Minibinder design against a putative pterin-4-alpha-carbinolamine dehydratase

A tryptophan on a loop between two strands marks one end of the binding site on this target, a putative pterin-4-alpha-carbinolamine dehydratase from Pseudomonadota. The site runs along one of those strands and across a neighbouring helix. All structures here are predicted, and each outcome reflects a computed interface score with no experiment behind it.

Target sequence: MKALAERQCAPCANDAAPLAPDAASRLLEQLDGWSFVEGGKIIERRYRFPGFAAALAFVDQVGALAEAEGHHPDFSFGWGYVTLSLHTHAIGGLHENDFILAARIDALNASR

Starting binder, 75 residues: QEFEEADDGSVTLIVRYVPSRNPNDPDPQPEFTYRGRSPGRFGRFARAVRRYARNSSSPAAREAAREVDRYYRRQ

The starting binder pairs its third strand with the target's, through backbone hydrogen bonds from F32 to target F77 and Y34 to target F75. Its R21–P23 loop lies against target W79, and its two helices cover target F52, L56 and V59. Each new design is made from the best design so far and compared with it. Mutations always refer to the binder.

R35Q with E67R scores below the starting design. In the loop after the third strand, Q35 rests against target D74, which arginine only grazed. In the second helix, R67 gives up the glutamate's contact with target F52. Either mutation could be responsible.

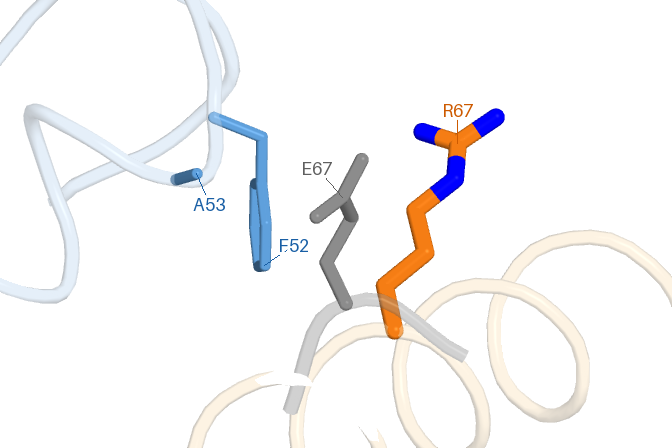
E67R near target F52 and A53, with the old side chain gray, the new one orange and target residues blue. In every panel, a dashed line is a polar contact in that particular model; the discussion ignores those that don't recur across predictions.

R41G is predicted to be neutral. This loop arginine only brushes target E67, while glycine makes a backbone hydrogen bond to it, so the side chain appears dispensable. The starting design stays.

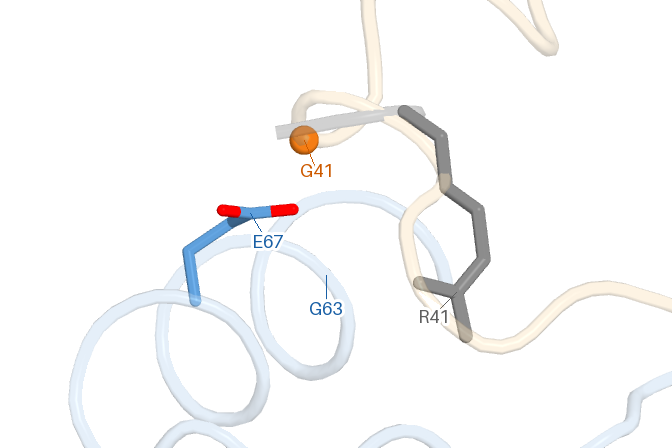
R41G near target G63 and E67, with the old binder laid onto the new pose.

F42M is predicted to be tolerated, without improving on the start. In the first helix, phenylalanine touches target V59, G63 and F75, whereas methionine keeps only G63. The ring's extra contacts seem to add little.

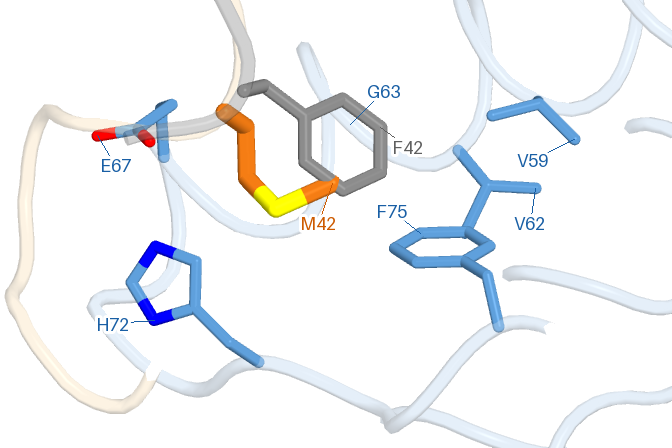
F42M beside target V59, G63 and F75.

Y72F is predicted to be harmless but brings no gain, and is not kept. Removing the hydroxyl from this second-helix residue ends its hydrogen bond to target D60, a bond that may be worth little where water can replace it.

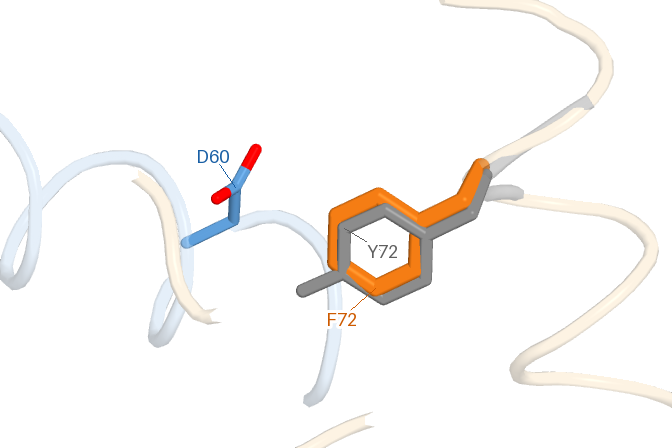
Y72F beside target D60.

D27E with A53L is predicted to be beneficial and becomes the best design so far. Loop position 27 has no lasting target contact in either form, but L53 in the first helix reaches target F52, which alanine did not. Binder V49 also meets target F77, and binder R50 gains contact with target L56 and a salt bridge to D60, while binder Y71 leaves both. Nonpolar cover for F52 is the likelier cause, although the mutations are not tested separately.

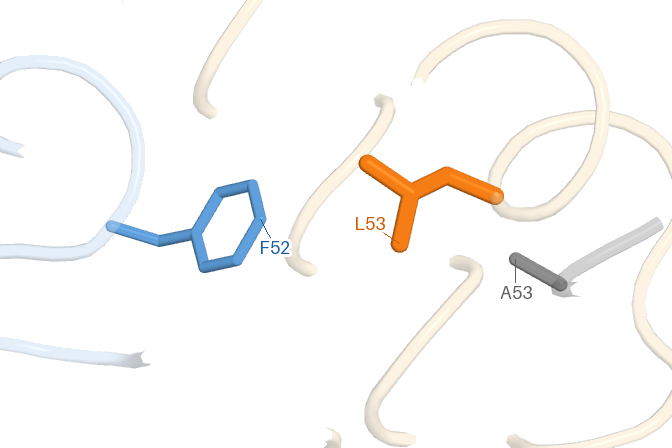
A53L beside target F52.

F45W is superior by the score and is carried forward. The larger ring, in the first helix, keeps the contacts with target F75 and F77 and adds V59. It probably fills the hydrophobic space between the target's strand and helix more fully, even though binder V49 loses touch with F77.

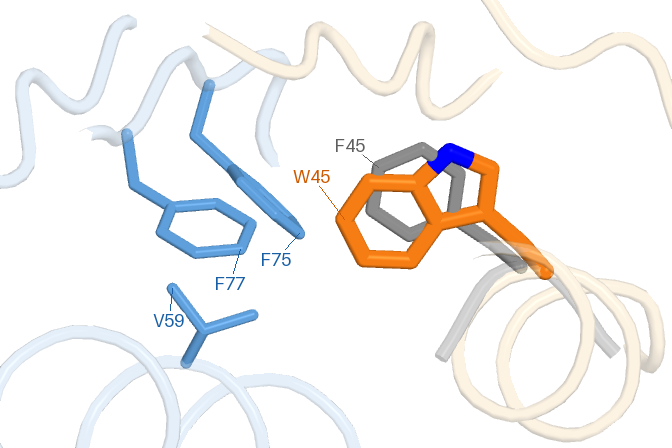
F45W among target V59, F75 and F77.

G36L is predicted to be deleterious. Leucine touches target H72, but the loop loses the glycine's backbone hydrogen bond to target D74. That bond may require a backbone shape that glycine adopts more easily.

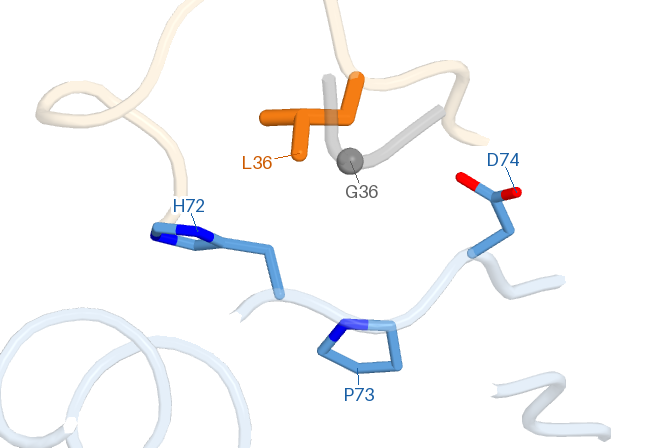
G36L near target H72, P73 and D74.

F42A is predicted to be advantageous and gives the new best design so far. Alanine drops the ring's contacts with target V59, D60 and F75, keeping G63 and a backbone hydrogen bond to target E67. Binder G43 replaces G40 as another backbone partner of that glutamate, and binder L13 and R35 settle against target F75 and D74, respectively. Binder R50 loses its salt bridge, and W45 leaves target F77. With the bulky W45 nearby, a small residue plausibly lets the helix seat better. The earlier methionine, still fairly large and tested without W45, brought no such gain.

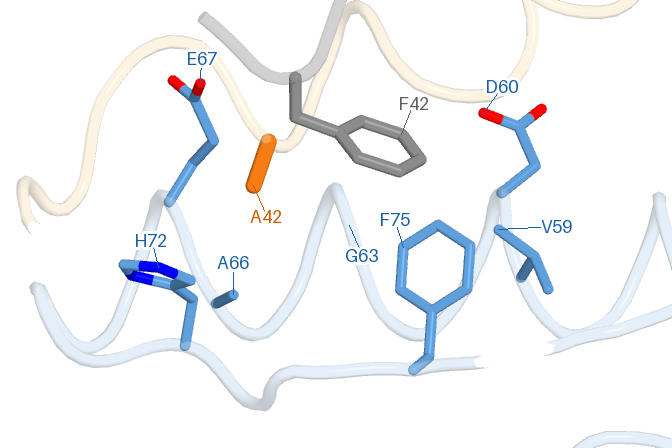
F42A facing target V59, D60, G63, E67 and F75.

E67F is predicted to be severely damaging. The binder's glutamate now hydrogen-bonds to the backbone of target F52 and A53, and phenylalanine retains only nonpolar contact with F52. A carboxylate suits the free amide groups at the start of a helix, which could also account for the earlier result involving arginine.

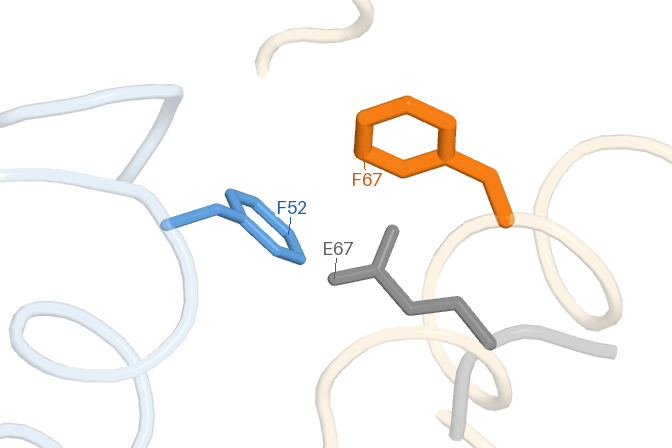
E67F beside target F52, with the old binder laid onto the new pose.

R35M scores below the best design so far. Methionine still touches target D74, but binder G43 loses its bond to target E67, and binder W45 leaves target V62 and P73. A positive charge near the aspartate may help, although no salt bridge is seen there.

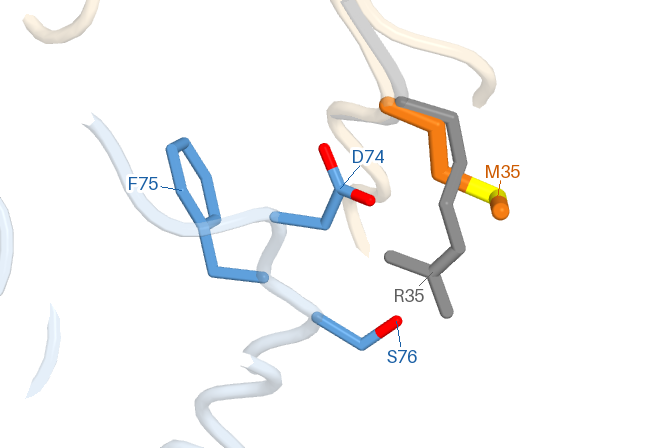
R35M near target D74, F75 and S76.

L13M with F32P is far inferior by the score. The model can no longer place the binder reliably. Beforehand, L13 in the second strand touches target F75, and F32 touches target F52 and F77 while pairing with the F77 backbone. Proline lacks an amide hydrogen and fits strands poorly, so it is the stronger suspect, but L13M may contribute.

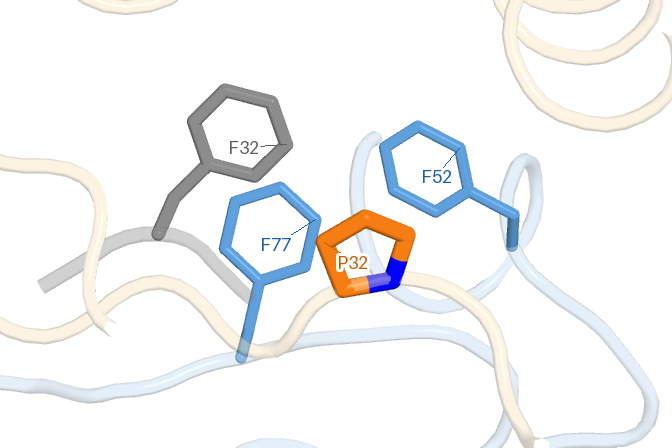
F32P near target F52 and F77, with the variant laid onto the earlier design's pose.

L53Y is predicted to be very harmful. Tyrosine fails to keep leucine's contact with target F52, and the binder shifts, taking L13 off target F75 and Y34 off target H72. The spot may suit a medium aliphatic side chain, with alanine too short and tyrosine too bulky or polar.

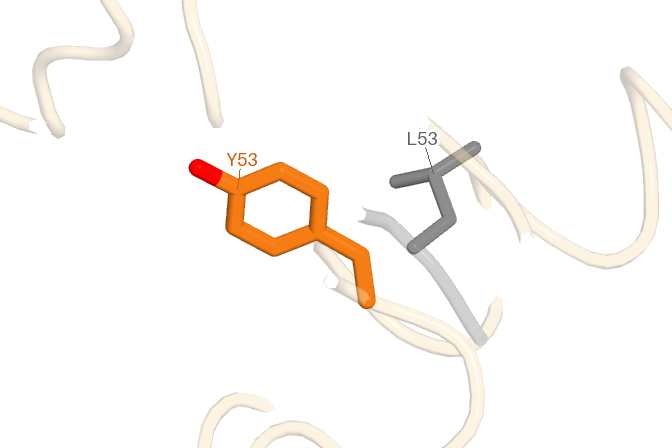
L53Y with the old binder laid onto the new pose and no target residue close enough to draw.

N22V with Y72H is inferior by the score. Valine touches target W79 as asparagine did, while histidine loses the tyrosine's faint contact with target A57 and D60. Backbone bonds from binder G36 to target D74 and G43 to target E67 also disappear. The contacts do not show which mutation is responsible.

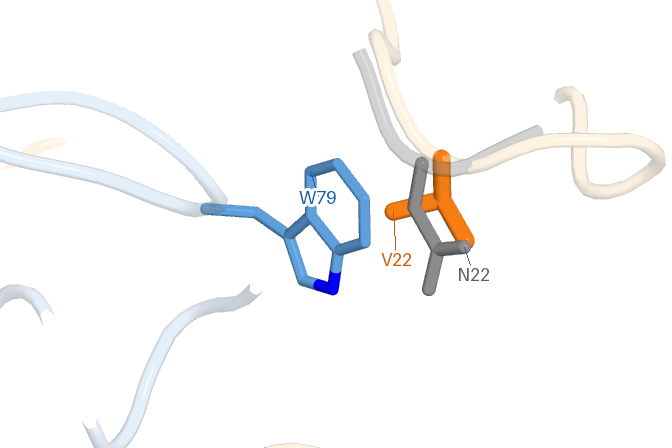
N22V beside target W79.

R35F is predicted to be deleterious. The ring stays against target D74, but binder A42 leaves target G63, and G43 loses its backbone bond. Every uncharged replacement here touches D74 yet belongs to a lower-scoring design, suggesting that the charge matters more than the contact.

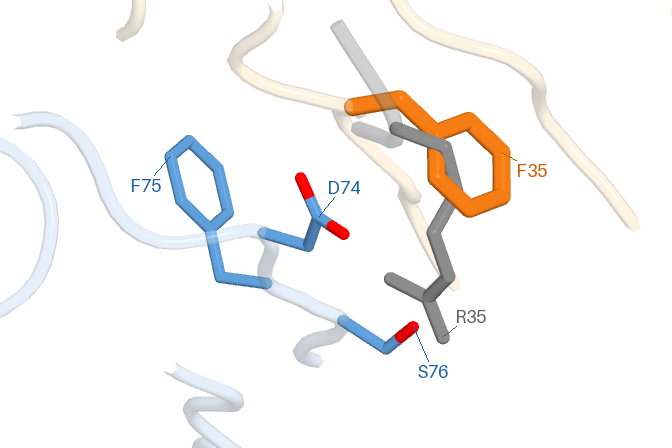
R35F near target D74, F75 and S76.

Y34W is predicted to be harmful. Tryptophan preserves both strand pairing and side-chain contact with target F75, but loses target H72. Binder A42, G43 and W45 each lose a contact with the target's helix, so the wider ring may crowd the interface.

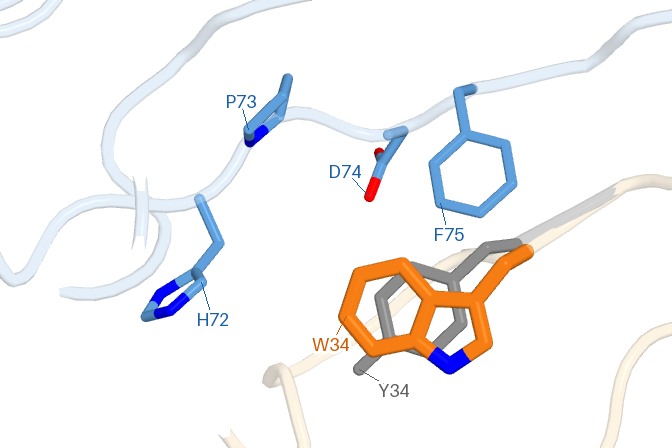
Y34W near target H72, P73, D74 and F75.

V18K scores far below the best design so far. Both residues, in the second strand, only skim target Y81, but with lysine, binder N22 and P23 leave target W79 and binder R21 leaves Y81. Binder E63 and A64 meet W79 instead. Valine may support the adjoining loop from within the binder.

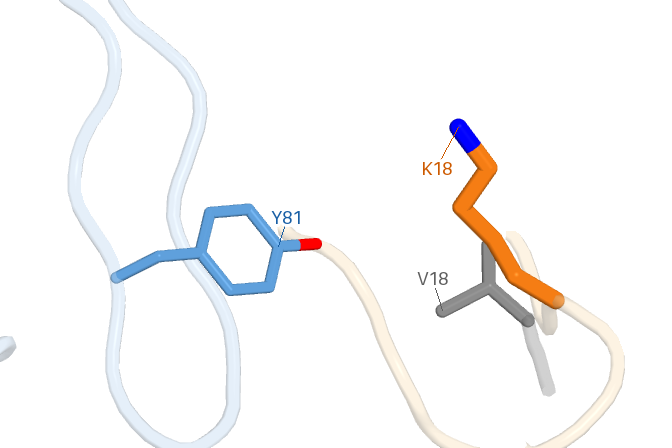
V18K near target Y81.

V18T is predicted to be damaging, though less so than lysine. Threonine loses the faint contact with target Y81, and the distant backbone bonds from binder G36 and G43 go too. Direct contacts explain little, but both substitutions fit a need for a nonpolar residue here.

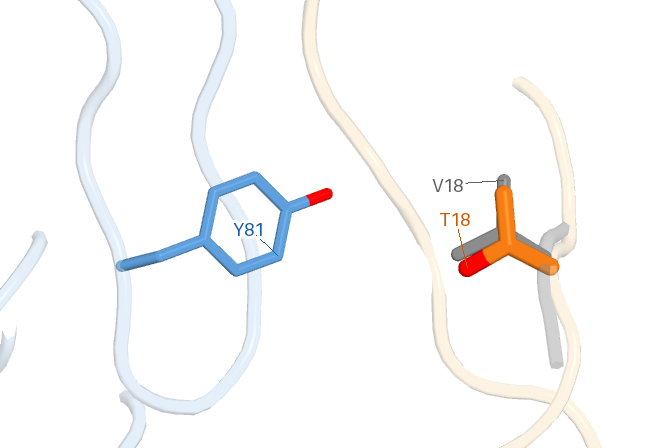
V18T near target Y81.

The best design overall carries D27E, F42A, F45W and A53L, and scores far above the start, with a confidently predicted interface.

Final sequence: QEFEEADDGSVTLIVRYVPSRNPNDPEPQPEFTYRGRSPGRAGRWARAVRRYLRNSSSPAAREAAREVDRYYRRQ

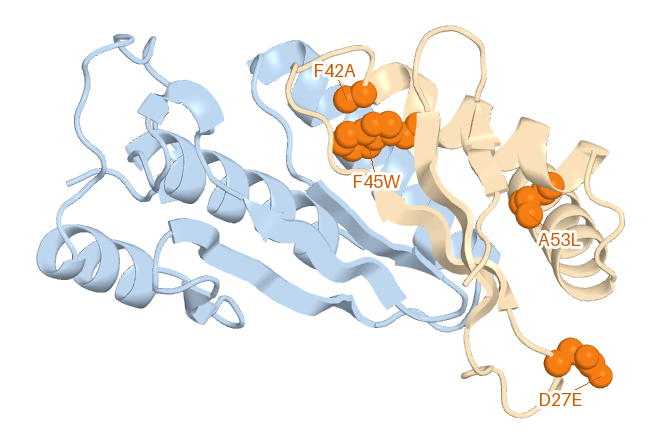
The final complex, with the target pale blue, the binder pale orange and side chains that differ from the start as orange spheres.

Against this target, the predictions favor an intact binder strand pairing with target F75 and F77, with phenylalanine at binder position 32 and tyrosine at 34. They favor arginine at 35 and glycine at 36 beside target D74. In the first helix, they favor a small residue at 42 over target G63, tryptophan at 45 against target V59 and F75, and probably leucine at 53 against target F52. Binder position 67 is best left as glutamate, bonding to the backbone of target F52 and A53, and position 18 as valine, which seems to support the loop on target W79.

The arginine side chain at binder position 41 and the hydroxyl at 72 appear optional. The predictions argue against proline in the pairing strand, larger rings at 34 or 53, a bulky side chain at 36, polar residues at 18, and removing the charge at 35 or 67.